Q: The target is a PPC domain-containing protein from unclassified Bacillota, possibly just one domain of it: MSTYRYLEGAVPVVLHVEAGKDIAEELGRFFTEGDYKEIIILGCAGSLERAVANYPKDMSLPPVVEHVVMEGAYEVCTINGNVTWEEGKPKVHIHGSFAEKGTKVYGGAIGKGTRTFKSADFFLLAYK

The starting minibinder is: GKEFRESVKKVLAALKSGDESDEAFRLFSEMSELLKEVIEKNPEAAKVAEVITANVDFSNYDQYSEKAKKAIIKAFEKYLKAS

Co-folded model of the target and the binder:
Amino acid sequence: MSTYRYLEGAVPVVLHVEAGKDIAEELGRFFTEGDYKEIIILGCAGSLERAVANYPKDMSLPPVVEHVVMEGAYEVCTINGNVTWEEGKPKVHIHGSFAEKGTKVYGGAIGKGTRTFKSADFFLLAYK
Amino acid sequence: GKEFRESVKKVLAALKSGDESDEAFRLFSEMSELLKEVIEKNPEAAKVAEVITANVDFSNYDQYSEKAKKAIIKAFEKYLKAS
């Protein structure tokens, strides 16, 4: 059964992240400094020099989560998710896809250590 | 069996120290593989598997969320005491 919730009072934001930054850290910092209740991440346009992706190895349970670190030049196709509070700390929950040489696409849950190459713009809805 | 028990000890130490390194993640993945080998014959391991299944969130890059860490630590400690 599908459920929904409304985001009352959400404000659109474009967050520009400079070169060489950990995107989870930057999103978490923006969230914390703004003291938001939640941020929805609608998308991202930018480039990465390091990408960390987590994904299930297969469909078996209990899950085995693979953790892949890729270094190279990548173009972001998608990054979406949210940031919320968990026990007084920002919980950055993002998935995404990114392309190598314009042809190979990788992705999964985007992990800490994912770092911008030149920059990235994040398109957000933020509310209190 | 004994190999799984040793893997649990390593992962437990990493979780309790807040170690979120690539190596810590590898240890967790290795533990999960070993768990699958013993789950059918070890009821205490099956309990660990239930907690991991409920708390490791593939849609979240952080299997080390505070809630998940607490639940998994508790399950590991209970397993080590019981086995």
């Amino acid at each position: 059964m599908s459920t929904y919730r409304y985001l009352e009072g959400a404000v659109p934001v474009v967050l520009h992240v400079e070169a060489g930054k950990d995107i989870a850290e930057e999103l978490g910092r923006f969230f914390t400094e703004g003291d938001y209740k939640e941020i929805i991440i609608l998308g991202c346009a930018g480039s990465l020099e390091r990408a960390v992706a987590n994904y299930p190895k297969d469909m078996s349970l209990p899950p085995v989560v693979e953790h892949v670190v890729m270094e190279g030049a990548y173009e972001v196709c998608t990054i979406n998710g949210n940031v919320t509070w968990e026990e007084g700390k920002p919980k950055v929950h993002i998935h995404g896809s990114f392309a190598e040489k314009g042809t190979k696409v990788y992705g999964g849950a985007i992990g800490k250590g994912t770092r911008t190459f030149k920059s990235a713009d994040f398109f957000l809805l933020a509310y209190k | 069996g004994k190999e799984f028990r040793e893997s649990v000890k390593k992962v437990l130490a990493a979780l309790k120290s807040g170690d979120e390194s690539d190596e810590a993640f590898r240890l967790f993945s290795e533990m999960s593989e070993l768990l699958k080998e013993v789950i059918e014959k070890n009821p205490e391991a099956a309990k660990v598997a239930e907690v991991i299944t409920a708390n490791v969130d593939f849609s979240n890059y952080d299997q080390y969320s505070e809630k998940a860490k607490k639940a998994i630590i508790k399950a590991f400690e209970k397993y080590l005491k019981a086995s």

A: Every structure and binding outcome here is an in silico prediction, not a measurement.

Q: The first round changes the binder from D to T at position 22 and E to Y at position 33. Would that likely compromise its hold?

A: Yes, the predicted hold is far weaker. In the starting design, these helix 2 residues form salt bridges, D22 with the target's R50 and E33 with its K57. D22 also hydrogen-bonds to the target's H67, while E33 rests against V64. The variant has no reliable modelled pose, so its contacts are unknown and neither substitution can be singled out. Both are dropped.

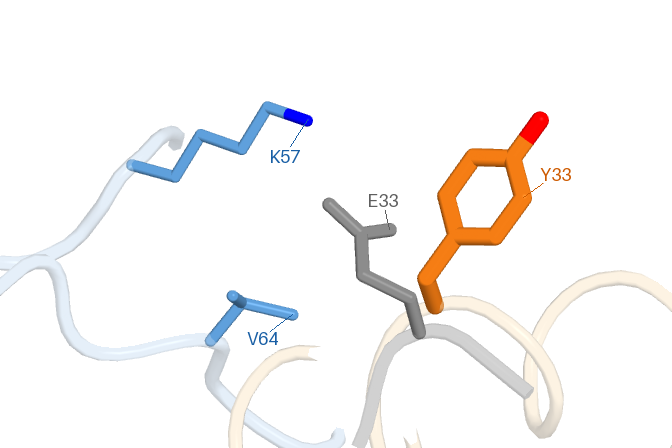
E to Y at position 33, overlaid on the earlier pose, with the old side chain gray, the new one orange and target K57 and V64 blue. Dashes in these pictures mark polar contacts in a single prediction; the discussion ignores those that don't recur across predictions.

Q: Sort S to T at position 32 with F to A at position 58: stronger binder, weaker binder or no change?

A: Stronger, by prediction, and this becomes the current lead. On helix 2, S32 touches the target's V64, and T32, with its extra methyl group, reaches P62 too. In the binder's loop, F58 lies against target P63 and V65, whereas A58 has no lasting contact. A snugger nonpolar fit at 32 may outweigh the lost ring, but the two effects cannot be separated.

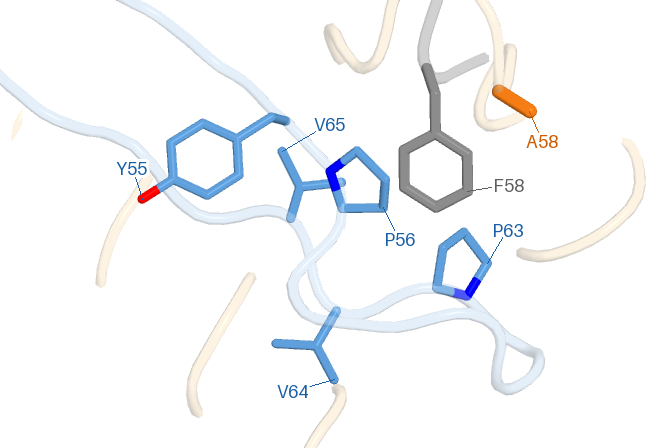
F to A at position 58, with target Y55, P56, P63, V64 and V65.

Q: Is N to K at position 60 with E to D at position 66 better, worse or the same as the current lead?

A: About the same in predicted binding, so the lead stays. The binder's loop residue N60 touches target H93, while K60 instead sits near the similarly charged K91. On helix 4, D66 keeps the salt bridge that E66 makes with target K89, but its backbone hydrogen bond moves from E86 to E87, bringing like charges together. Neither repulsion shows up as a net cost.

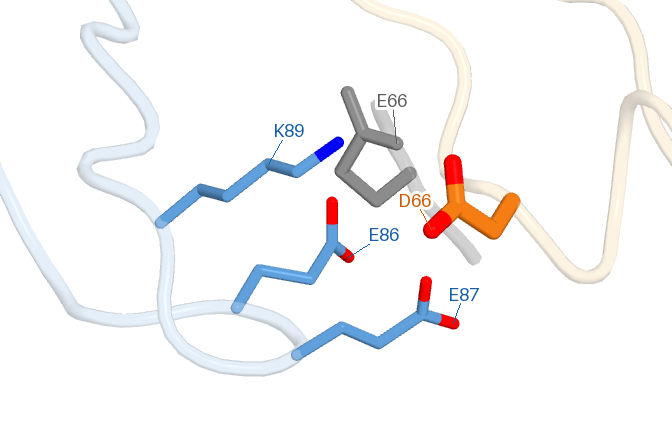
E to D at position 66, with target E86, E87 and K89.

Q: With D to G at position 62 and E to D at position 66, would the binder lose grip?

A: No, its modelled grip tightens, and both substitutions enter the lead. Neither D nor G at loop position 62 contacts the target steadily. D66 again bonds through its backbone to target E87, this time without the K89 bridge. Nearby, the binder's A58, Y61 and S65 gain contact with target N54, H67 and E86, respectively. Glycine's flexibility may let the loop settle differently, though it is not tested alone.

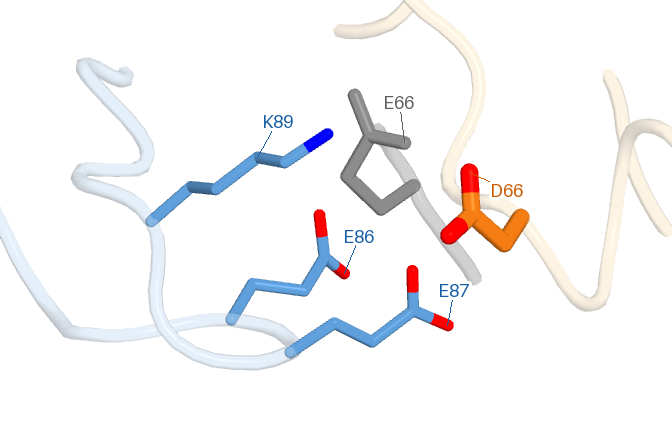
E to D at position 66, alongside target E86, E87 and K89.

Q: Would A to E at position 49 likely compromise the hold?

A: Yes, the computed hold weakens, so A49 stays. This helix 3 alanine sits against the target's P62. Glutamate still touches that proline, but the binder's T53 loses contact with target L61. A longer, charged side chain probably suits this nonpolar patch poorly.

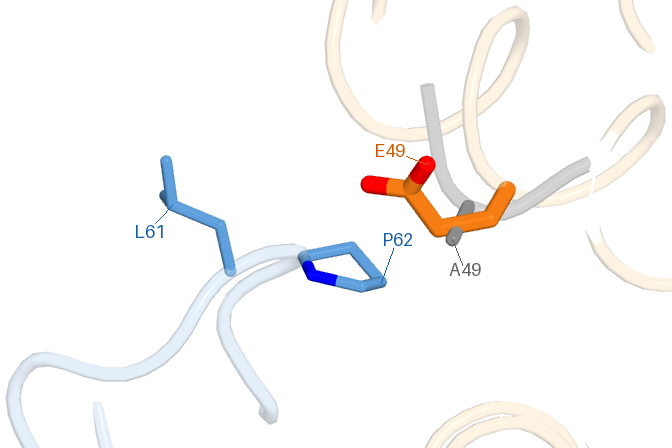
A to E at position 49, with target L61 and P62.

Q: Which bin takes I to V at position 52 with Q to L at position 63: stronger, weaker or unchanged?

A: Weaker, as predicted, and neither is kept. On helix 3, both I52 and V52 touch the target's P62. In the loop, Q63 lies along target K112, a contact leucine does not maintain. The binder's Y61 also leaves target H67, and S65 leaves E86. The loop may be less well seated, although the smaller valine could contribute.

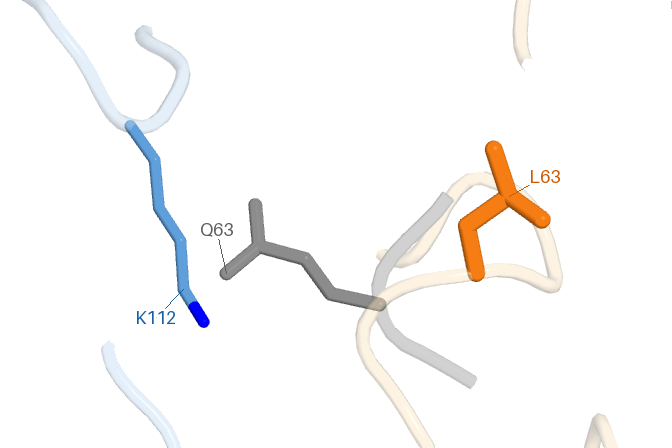
Q to L at position 63, with target K112.

Q: Is K to N at position 36 better, worse or the same as the current lead?

A: Worse in the prediction, so the lead holds. From helix 2, K36 forms a salt bridge with target D58, hydrogen-bonds to S60 and the P62 backbone, and lies across S60, P62 and V64. Asparagine retains only the bond to the P62 backbone, and the pose shifts. This target loop seems to need more reach and a positive charge.

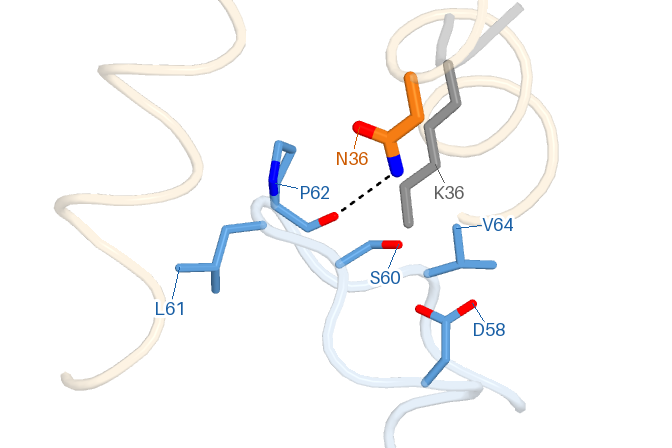
K to N at position 36, with target D58, S60, L61, P62 and V64.

Q: If the variant with E to T at position 20 and S to D at position 59 were made, would it lose grip?

A: Yes, its predicted grip loosens greatly, and it is set aside. Both positions lie in binder loops. E20 forms a salt bridge with target K112, which threonine only grazes. S59 nestles against target H93, while aspartate finds no steady partner. The binder's A58 also leaves target N54 and Y55. Either the missing charge pair or the disturbed loop could be responsible.

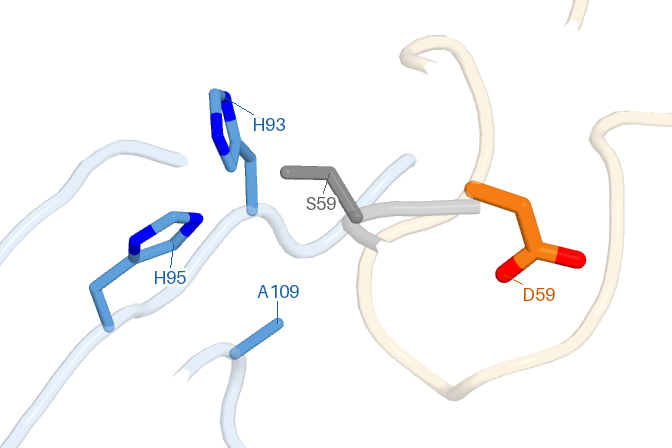
S to D at position 59, with target H93, H95 and A109.

Q: Would K to R at position 67 likely compromise the hold?

A: Yes, the hold is expected to weaken, so lysine stays. On helix 4, K67 hydrogen-bonds through its backbone to target E87, and arginine forms a salt bridge there instead. However, the binder's A58 loses target N54 and Y55, and Y61 trades H67 for P56. The new bridge may come at the expense of the neighbouring loop's fit.

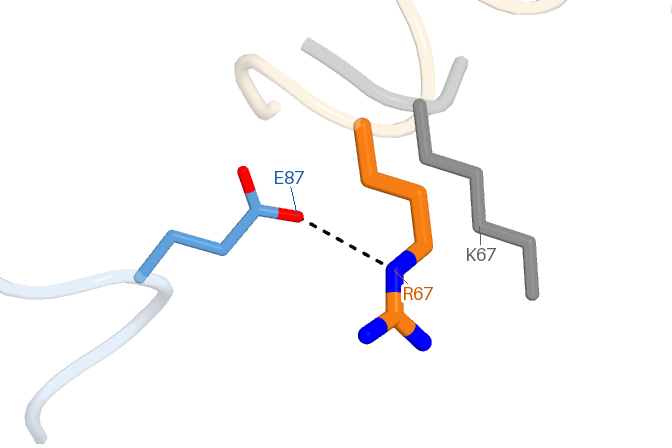
K to R at position 67, with target E87.

Q: Sort K to R at position 36 into stronger, weaker or no change.

A: Stronger in the model, making it the current lead. Like lysine, R36 pairs with target D58 and stretches over S60, P62 and V64. It now hydrogen-bonds to the backbone of S60 as well as that of P62. Arginine's broad, positively charged tip probably serves the acid and the backbone carbonyls together better than lysine's does.

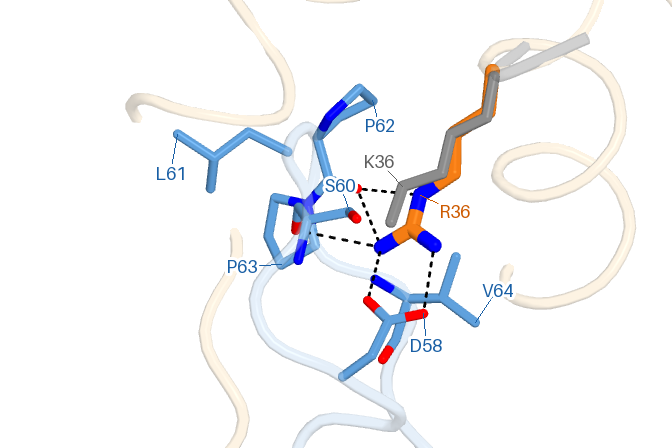
K to R at position 36, with target D58, S60, L61, P62, P63 and V64.

Q: How does G to D at position 62 with F to L at position 76 compare: better, worse or the same?

A: Predicted binding is about the same, and the lead is unchanged. Unlike glycine, D62 hydrogen-bonds to target N54 and K112 and rests against G111 and K112. Position 76, on helix 4, has no steady target contact either way. The added contacts bring no net gain, for reasons the interface does not reveal. The result also cautions against crediting G62 alone for the earlier improvement.

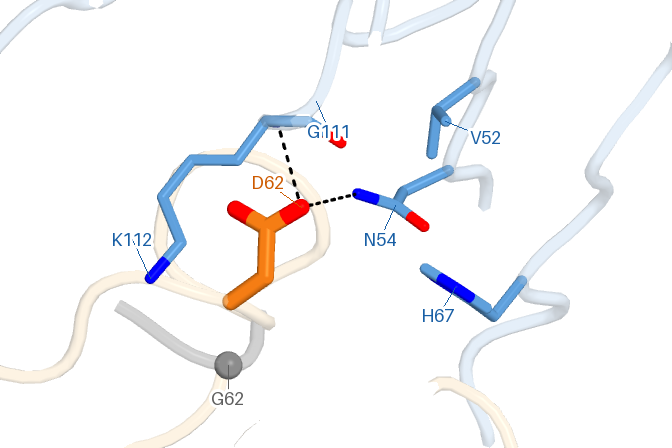
G to D at position 62, with target V52, N54, H67, G111 and K112.

Q: Would the binder lose grip with I to M at position 39?

A: Yes, the computed grip loosens, so I39 remains. This loop residue only brushes the target's P62, and methionine contacts it more fully. But the binder's R36 no longer lies against P62, and E33 fits less closely against target K57. The longer side chain may crowd out more useful neighbours.

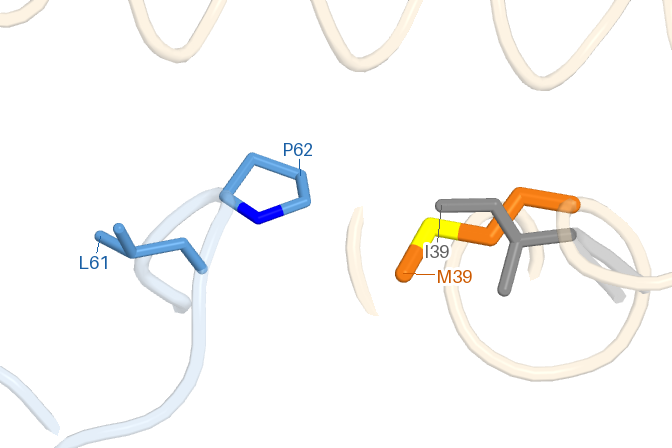
I to M at position 39, with target L61 and P62.

Q: Would R to D at position 36 likely compromise the hold?

A: Yes, severely, according to the prediction, and the lead keeps R36. Aspartate hardly reaches target S60, P62 and V64, and arginine's backbone hydrogen bonds and D58 salt bridge are gone. The binder's T32 also loses target P62. A short, negative side chain appears ill suited to a site offering an acid and carbonyl oxygens.

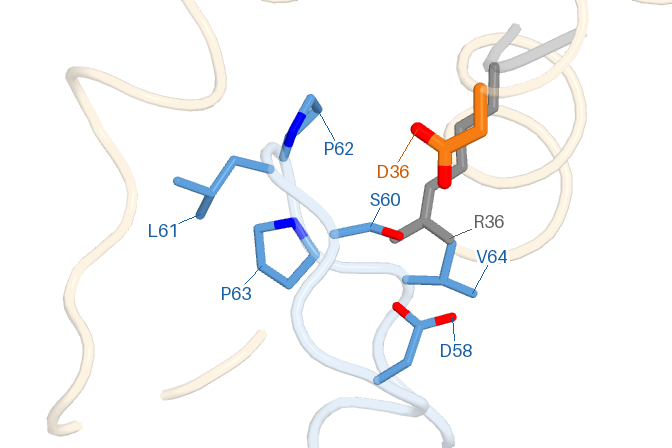
R to D at position 36, with target D58, S60, L61, P62, P63 and V64.

Q: Where does D to N at position 22 fall: stronger, weaker or no change?

A: Essentially no predicted change, so the lead stays. Asparagine gives up D22's salt bridge with target R50 and its close fit against H67, but keeps the H67 hydrogen bond. That suggests the charge at this position is dispensable.

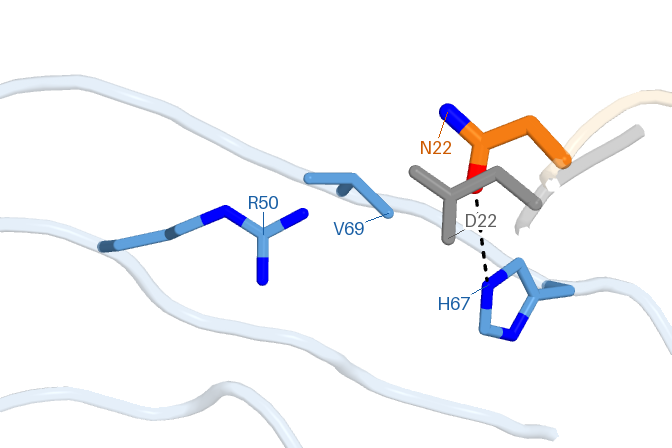
D to N at position 22, with target R50, H67 and V69.

Q: Is R to A at position 36 better, worse or the same as the current lead?

A: Far worse in modelled binding, and it is not adopted. Alanine keeps none of arginine's contacts with target D58, S60, P62 and V64, and the binder's T32 again loses P62. Since alanine introduces no opposing charge, simply removing the long, positive side chain seems enough to do the damage.

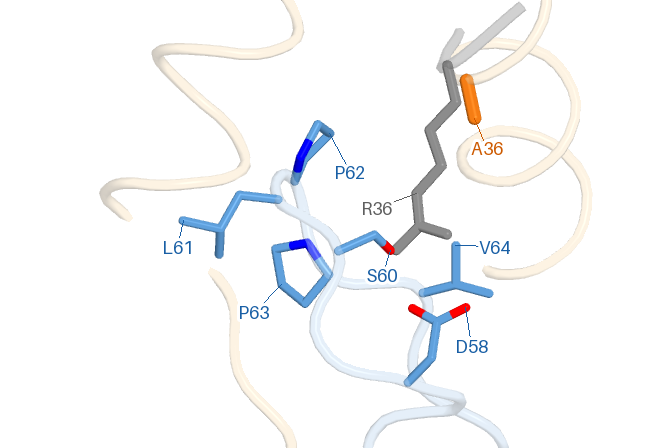
R to A at position 36, with target D58, S60, L61, P62, P63 and V64.

Q: With D to S at position 22 and E to K at position 33, would the binder lose grip?

A: Yes, its predicted grip is much looser, so neither carries forward. S22 loses the bonds to target R50 and H67, only skimming H67 and V69. K33 still touches target V64 but faces K57 with a like charge where E33 makes a salt bridge. Because asparagine is tolerated at 22, the charge reversal is a plausible culprit, though serine's missing hydrogen bond may matter too.

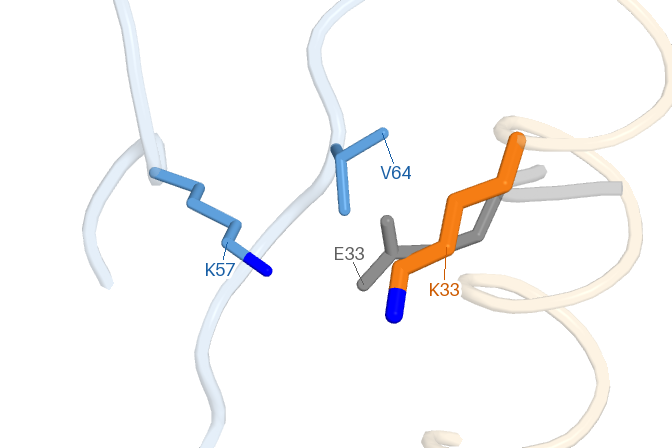
E to K at position 33, with target K57 and V64.

Q: Would D to E at position 22 with F to Y at position 25 likely compromise the hold?

A: Unlikely; the hold is predicted to tighten, and this becomes the lead. E22 keeps the hydrogen bond to target H67 without the R50 bridge. Also on helix 2, Y25 lies against H67 as F25 does. In the binder's loop, A58 gains a backbone hydrogen bond to target N54, while S59 loses its bonds to H93 and H95. These exchanges do not clearly explain the gain or assign it to either substitution.

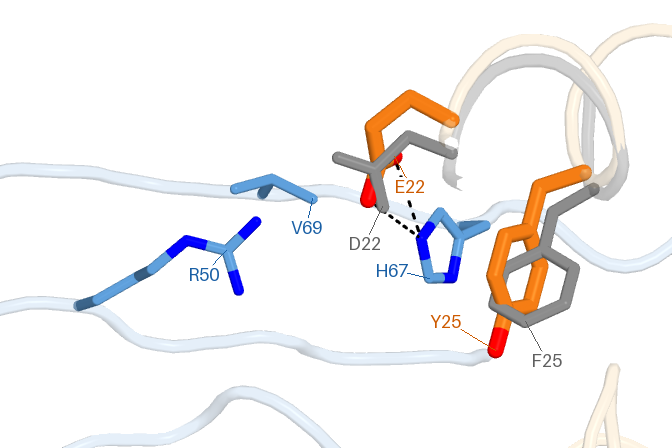
D to E at position 22 and F to Y at position 25, with target R50, H67 and V69.

Q: Which design is best overall?

A: That one, which is predicted to bind far better than the start and has a confidently modelled interface. It carries E22, Y25, T32, R36, A58, G62 and D66: GKEFRESVKKVLAALKSGDESEEAYRLFSEMTELLREVIEKNPEAAKVAEVITANVDASNYGQYSDKAKKAIIKAFEKYLKAS

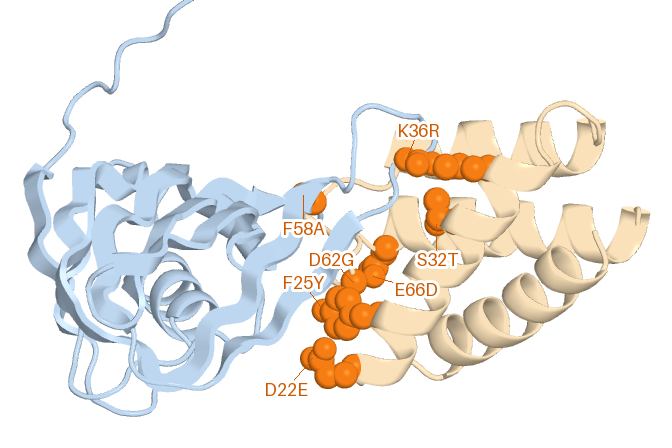
The final complex, with the target pale blue, the binder pale orange and side chains that differ from the start as orange spheres.

Q: What does this target want from a binder?

A: The predictions most clearly favor a long, positive side chain at binder position 36, with arginine the best of those tried, reaching target D58 and the S60 and P62 backbone. Around the target's L61, P62 and V64, they favor the uncharged set of T32, I39, A49, I52 and T53.

They also support keeping acids at binder positions 20 and 33, opposite target K112 and K57, although that evidence comes from paired substitutions. Target H67 is well served by a hydrogen-bonding side chain at 22 and an aromatic ring at 25, while the bridge to R50 appears optional. The best design also seats its loop from A58 to Q63 against target N54, Y55, H67 and K112, with D66 and K67 meeting E87.

The predictions disfavor short or acidic residues at 36, glutamate at 49, methionine at 39, arginine at 67 and probably a positive charge at 33. A new contact is no guarantee of better predicted binding, especially when it displaces existing ones.